# Tuning a minibinder against SpoOM

The target is the SpoOM protein from Falsibacillus, or possibly one domain of it. The binding site lies mostly on its β-strands, where a 91-residue minibinder lays a strand of its own alongside one of the target's. All structures and binding outcomes here are computed predictions, not measurements.

Target sequence: MLFHERLLKNKIGMPKACLYLDNDVYSKGGCINGQIEVKGGSAKKKIKRYDIDLISIDQFQKKEETINSRSVFCSHDCSPNKTGTFSFVLNIPDNIEKAAETKKFCVLIRVVLENAHSIIQKYPIHINQLVD

Starting binder sequence: MSSTPSVEPGQIVVDVPSGPDGGPSPATLYLRGDSKIEAVKEALEEVKKEHPDLEVLEMSIVPNPNDGSELLKIVFRNYDDLEEVVYALLN

The predicted pose of the binder on its target:
Amino acid sequence: MLFHERLLKNKIGMPKACLYLDNDVYSKGGCINGQIEVKGGSAKKKIKRYDIDLISIDQFQKKEETINSRSVFCSHDCSPNKTGTFSFVLNIPDNIEKAAETKKFCVLIRVVLENAHSIIQKYPIHINQLVD
Amino acid sequence: MSSTPSVEPGQIVVDVPSGPDGGPSPATLYLRGDSKIEAVKEALEEVKKEHPDLEVLEMSIVPNPNDGSELLKIVFRNYDDLEEVVYALLN
């Protein structure tokens, strides 16, 4: 009875997150404005940290590199039947090297929960490489 | 040049840019500095006991963009040292 309930809680009722960005296309030196919407699961949990990473992906080498990262340590409640919203700004460096055609960019978010698996979401973006 | 983040009460914000050569890059810690400076000093001393290579590159006060309150800005040589200090601050 107790063991069965513990196993079910670990598999069922995990919180869910959605990532929203203000645009699909950005310029280097610009800003990415976004929101993380977290929908509560079956049990009350705490959000301990939000990680927001700007990542480049080399399609040929299958390699990911973090370009910029912002983390927010907090103690936000994630209650059943409630939806929380977390807004963020992530700066895009103006010194991003001119990417080869094989490089892609994405925003990766990680919602770190107390005593639970983190929620990970990716959202592809395009960064314009201005010709000077 | 990163812009200073807005920091709400009880939050700690960390920025980690990638280095230009892919090596370790400085990591920056922001927190509200009003009542926290002594706790930060204690956390730094505690972490330095276990990590004697701990290096703080900068410690300064900057305005919080959202309300003009004072933020304590601390730049660490690397993220691992910063993370230990954050854990010491959060218990």

In the starting model, binder residues Ile12, Val14, Val16 and Ser18 form backbone hydrogen bonds with target residues Phe73, Ser71, Ser69 and Ile67, respectively. The binder's N-terminal loop lies against target Arg70, and its second helix meets target Phe73.

## 1. Pro5Asp + Asp15Lys

Binder Pro5, in the N-terminal loop, rests against target Arg70, while Asp15, in the first strand, forms a salt bridge with the same arginine. Against the target, the Pro5Asp + Asp15Lys variant is predicted to perform far worse than the starting design.

The model finds no reliable placement for this binder. Lysine would turn an attraction to Arg70 into a repulsion, and losing proline may loosen the loop, but their effects cannot be separated.

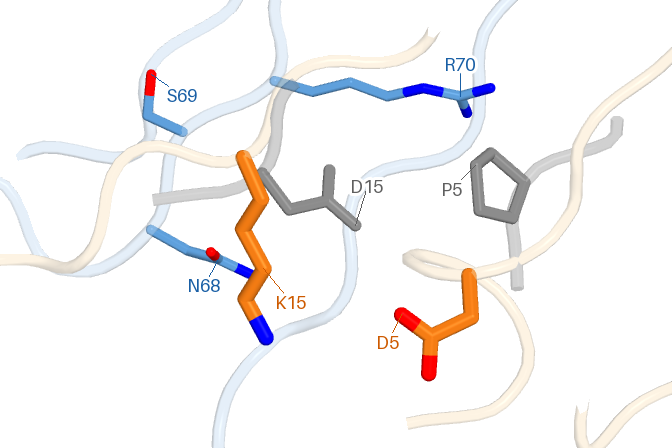
Pro5Asp and Asp15Lys near target Asn68, Ser69 and Arg70, with old side chains in gray, new ones in orange and target residues in blue. These views use one predicted model apiece and draw its polar contacts as dashes; some don't hold up in repeat predictions, and the text doesn't count them.

## 2. Gly10Ile + Val13Leu

Binder Gly10 is a loop residue that grazes target Phe73, and Val13 sits in the first strand against target Arg70 and Val72. In the prediction, the binder with Gly10Ile + Val13Leu falls far short of the best design so far.

Its position is too uncertain to read contacts from. The loop may need glycine's flexibility, or leucine may fit poorly in the space valine fills.

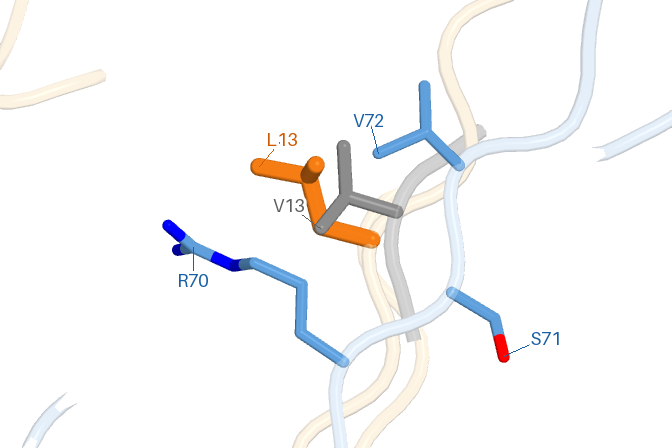
Val13Leu beside target Arg70, Ser71 and Val72.

## 3. Ile12Thr

Ile12, in the binder's first strand, pairs backbone to backbone with target Phe73. According to the prediction, the Ile12Thr variant binds the target much more weakly than the best design so far.

The backbone hydrogen bond survives, so the contacts do not explain the drop. Threonine is branched like isoleucine but smaller and polar, which suggests that this position needs a hydrophobic side chain.

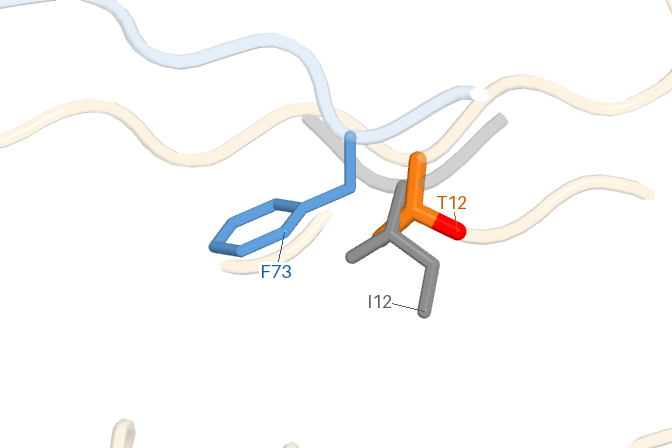
Ile12Thr next to target Phe73.

## 4. Asp15Trp + Val86Phe

Binder Asp15 supplies the salt bridge to target Arg70, and Val86, in the second helix, leans on target Phe73. The Asp15Trp + Val86Phe change is predicted to hurt binding severely.

No dependable bound arrangement emerges. Tryptophan cannot replace aspartate's charge, and phenylalanine may crowd the helix against the target. Either or both could be responsible.

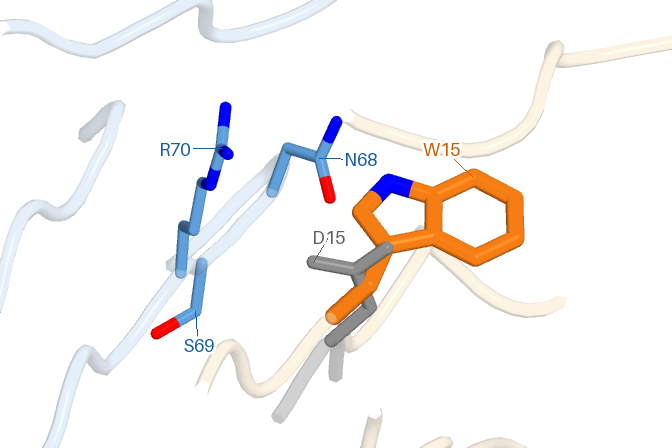
Asp15Trp with target Asn68, Ser69 and Arg70.

## 5. Tyr79Phe

Tyr79 lies in a binder loop and only brushes target Phe73. The Tyr79Phe variant is expected to perform on par with the best design so far, and it is not carried forward.

Phe79 makes no lasting contact with the target, and binder Ser18 loses its hydrogen bond to the backbone of target Thr66. Neither that bond nor the tyrosine hydroxyl appears to contribute much.

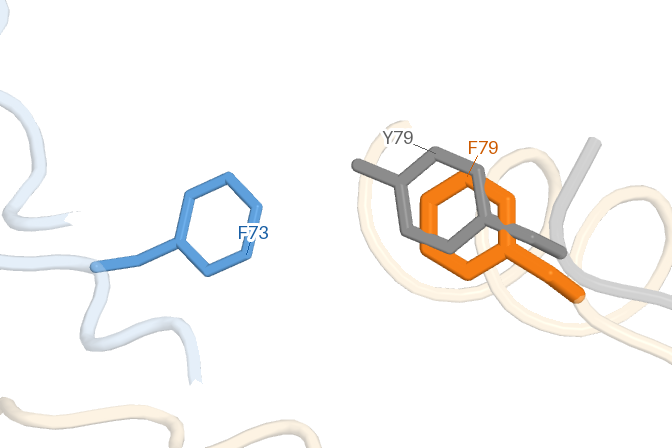
Tyr79Phe and target Phe73.

## 6. Ser3Tyr

In the binder's N-terminal loop, Ser3 hydrogen-bonds to target Asn91 and, through its backbone, to target Arg70. The binder with Ser3Tyr is computed to underperform the best design so far.

Tyr3 lies against target Cys31 and Asn91, and its backbone bonds to Arg70 and Asn91. These contacts give no obvious reason for the loss, though accommodating a large ring may cost the loop more than the packing returns.

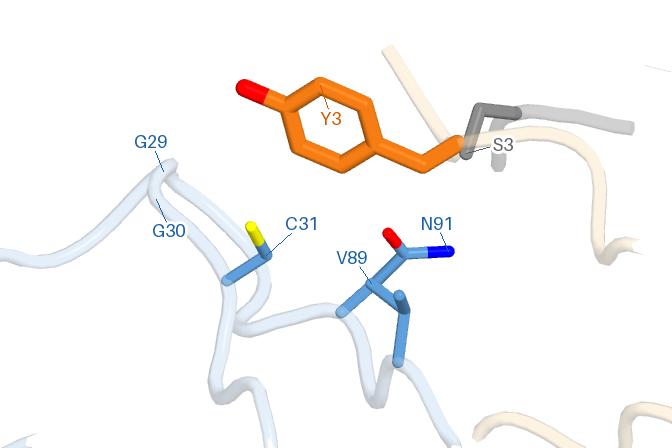
Ser3Tyr among target residues including Cys31, Val89 and Asn91.

## 7. Ile12Met + Leu90Trp

Binder Ile12 pairs with the backbone of target Phe73, which Leu90, in the second helix, touches only lightly. According to the prediction, the Ile12Met + Leu90Trp variant binds about as well as the best design so far, so neither replacement is kept.

Met12 retains the backbone bond and presses against Phe73, while Trp90 contacts target Phe73 and Cys74. This fits a hydrophobic preference at position 12, although a gain from one replacement could be masking a loss from the other.

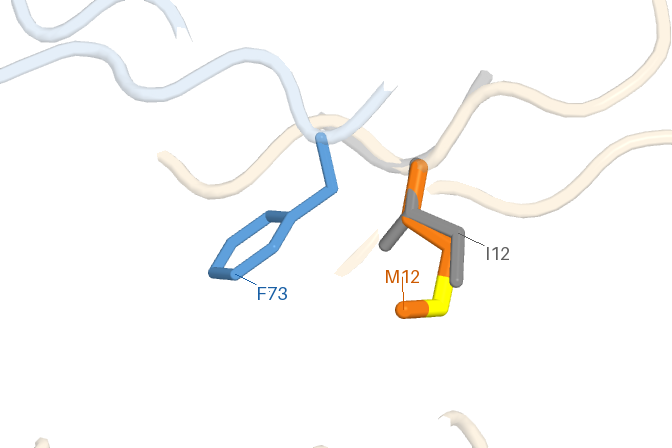
Ile12Met beside target Phe73.

## 8. Gln11Ala + Leu90Arg

Binder Gln11, just before the first strand, rests on target Val72, and Leu90 skims target Phe73. The Gln11Ala + Leu90Arg change hurts predicted binding.

Ala11 hardly reaches Val72 or Phe73. Arg90 lies against Phe73 and hydrogen-bonds to the backbone of target Cys74, and binder Glu8 gains a hydrogen bond to target His76. However, Arg90 also brings positive charge close to target Lys48. That repulsion, the lost packing at position 11, or both may outweigh the gains.

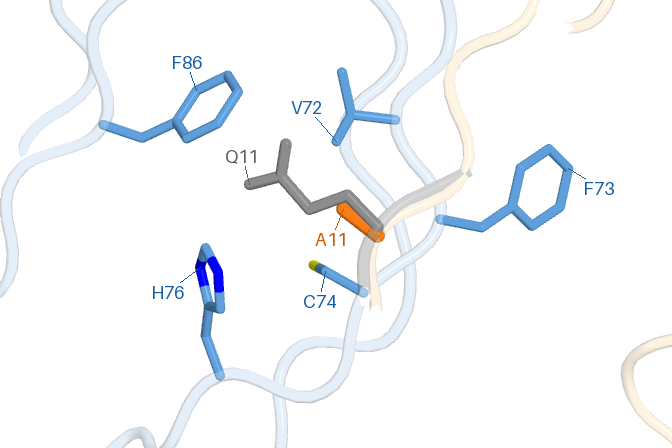
Gln11Ala with target residues including Val72, Phe73 and His76.

## 9. Ser2Ala

Ser2, near the tip of the binder's N-terminal loop, makes only glancing contact with target Asn91. Against the target, the Ser2Ala variant is modelled as roughly equal to the best design so far, and it is set aside.

Ala2 touches Asn91 just as faintly, so the serine hydroxyl probably does little for the interface.

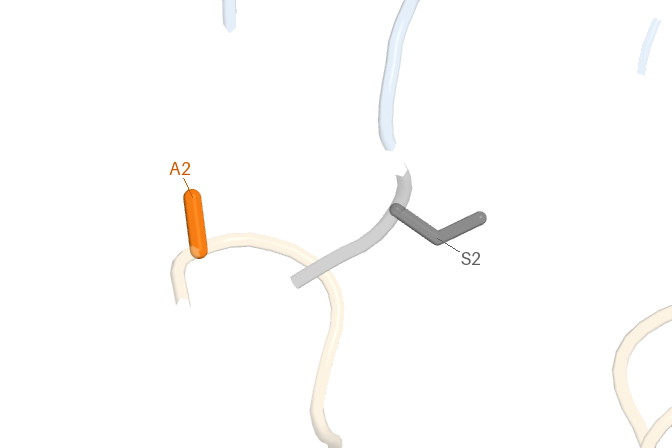
Ser2Ala, with the old binder laid onto the new pose and no target residue close enough to draw.

## 10. Val13Ile

Binder Val13 nestles against target Arg70 and Val72 from the paired strand. The binder with Val13Ile is predicted to trail the best design so far.

Ile13 touches the same residues, so the contacts alone offer no explanation. Together with the earlier design containing leucine here, the result suggests a snug space with little room for an extra carbon.

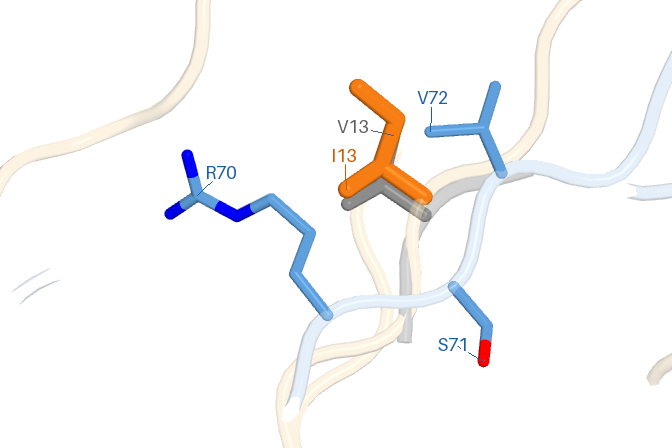
Val13Ile against target Arg70, Ser71 and Val72.

## 11. Val86Tyr

From the binder's second helix, Val86 meets target Phe73. According to the prediction, the Val86Tyr variant binds far worse than the best design so far.

Tyr86 still contacts Phe73, so no lost partner accounts for the result. A bulky ring may push the helix out of place, which would also fit the earlier design containing Val86Phe.

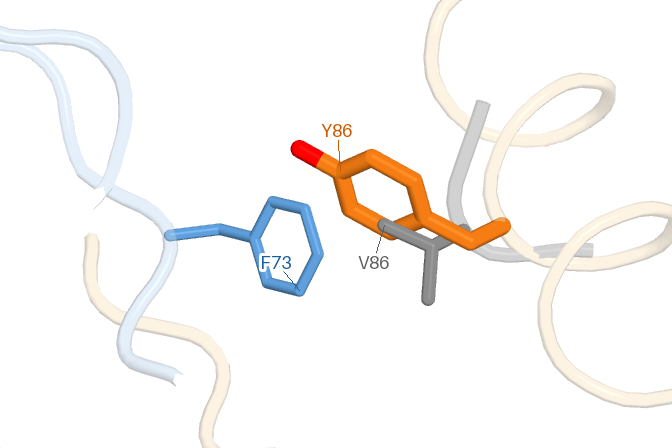
Val86Tyr next to target Phe73.

## 12. Ile12Gln

This design returns to binder Ile12, the strand partner of target Phe73. The Ile12Gln change sharply weakens computed binding.

Gln12 keeps the backbone bond and lies against Phe73, just as methionine does, so polarity is a likelier explanation than contacts. Both polar replacements here fare badly, while the design with hydrophobic methionine holds level, albeit alongside another replacement.

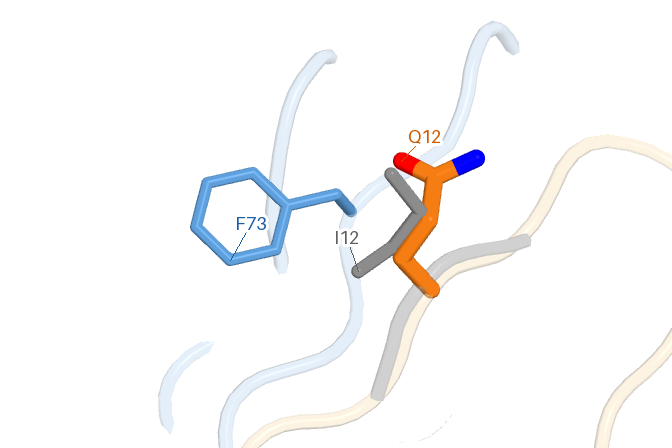
Ile12Gln and target Phe73.

## 13. Pro17Glu

Pro17, toward the end of the binder's first strand, has only faint contact with target Ile67 and Asn68. Against the target, the Pro17Glu variant is predicted to perform better than the best design so far, and it takes over from the starting design.

Glu17 touches those residues no more firmly, so direct contacts do not explain the gain. Proline lacks a backbone NH and restricts backbone geometry, and removing it may let the strand settle into a more regular shape.

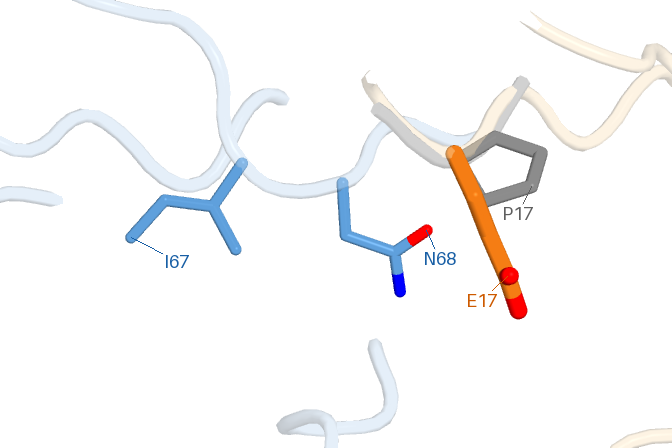
Pro17Glu near target Ile67 and Asn68.

## 14. Ser3Thr

With Pro17Glu in place, binder Ser3 holds target Arg70 through a backbone hydrogen bond. The binder with Ser3Thr added is expected to match the best design so far, and serine stays.

Thr3 keeps that bond and also hydrogen-bonds to target Asn91, as serine does in the starting design. Given the tyrosine result, a small hydroxyl-bearing side chain seems to suit this spot.

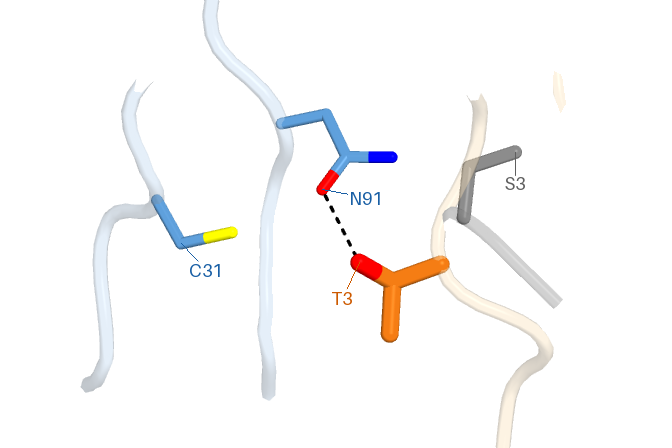
Ser3Thr with target Cys31 and Asn91.

## 15. Ser18Ala + Gly33Ala

Binder Ser18, just past the first strand, pairs with the backbone of target Ile67 and hydrogen-bonds to that of Thr66. Gly33, in another binder loop, has no consistent target contact. According to the prediction, the Ser18Ala + Gly33Ala variant binds better than the best design so far, and both replacements are carried forward.

Ala18 keeps the Ile67 pairing but gives up the Thr66 bond. In the binder's second helix, Glu83 gains a salt bridge to target Arg49 and Tyr87 settles against target Phe73. Binder Ile12 loses the packing against Phe73 that it has in the Pro17Glu design. A small shift of the binder may seat the helix better, but neither alanine can be credited alone.

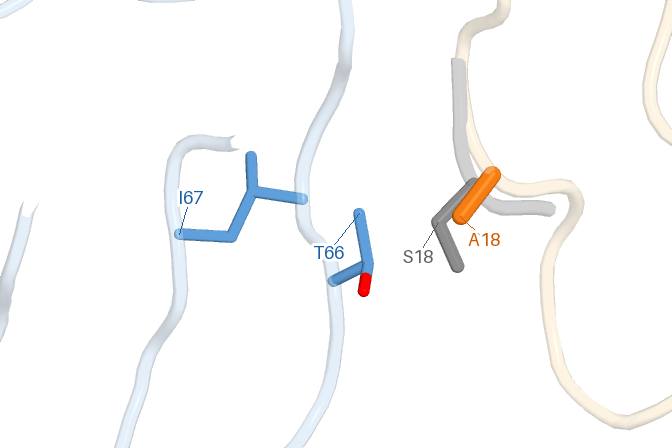
Ser18Ala beside target Thr66 and Ile67.

## 16. Asp34Glu

Asp34 sits in a binder loop with no persistent target contact. The Asp34Glu change is predicted to be about neutral for binding, and it is not kept.

Glu34 likewise stays clear of the target, though binder Glu83 picks up contact with target Phe73. Keeping the same charge away from the interface probably changes little.

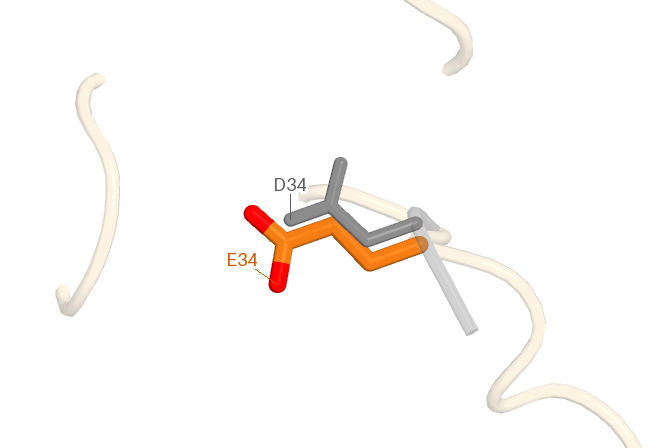
Asp34Glu, with no target residue near enough to draw.

## What this target wants from a binder

The best design overall is design 15, which carries Pro17Glu + Ser18Ala + Gly33Ala. It is predicted to bind better than the starting design, with a confidently modelled interface.

Its sequence: MSSTPSVEPGQIVVDVEAGPDGGPSPATLYLRADSKIEAVKEALEEVKKEHPDLEVLEMSIVPNPNDGSELLKIVFRNYDDLEEVVYALLN

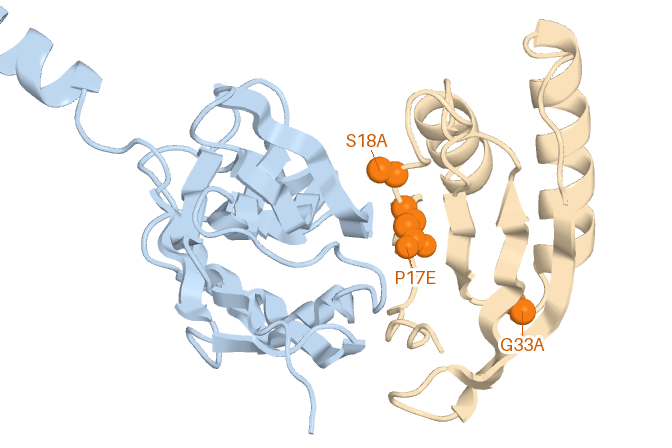
The whole final complex, with the target in pale blue, the binder in pale orange and side chains that differ from the start as orange spheres.

The predictions favor a binder strand that pairs with the target from Ile67 to Phe73, through the backbones of binder positions 12, 14, 16 and 18. Along it, they favor a hydrophobic residue at 12 and compact valine at 13. Val14 rests on target Phe73, while Asp15 and Pro5 engage target Arg70. The negative charge at 15 looks worth keeping, although it is only ever replaced alongside another residue.

Around the strand, the predictions favor serine or threonine at binder position 3 and a small hydrophobic side chain at 86, facing target Phe73 beside binder Tyr87. The best model also has binder Gln11 reaching target Val72 and His76, and binder Glu83 paired with target Arg49. The predicted gains come from glutamate in place of proline at 17 and from the alanines at 18 and 33 together, none of which adds a target contact of its own.

The predictions argue against polar side chains at binder position 12, extra bulk at 13, and aromatic rings at 3 or 86. More tentatively, since the evidence comes from paired replacements, they also disfavor positive charge near target Arg70 or Lys48.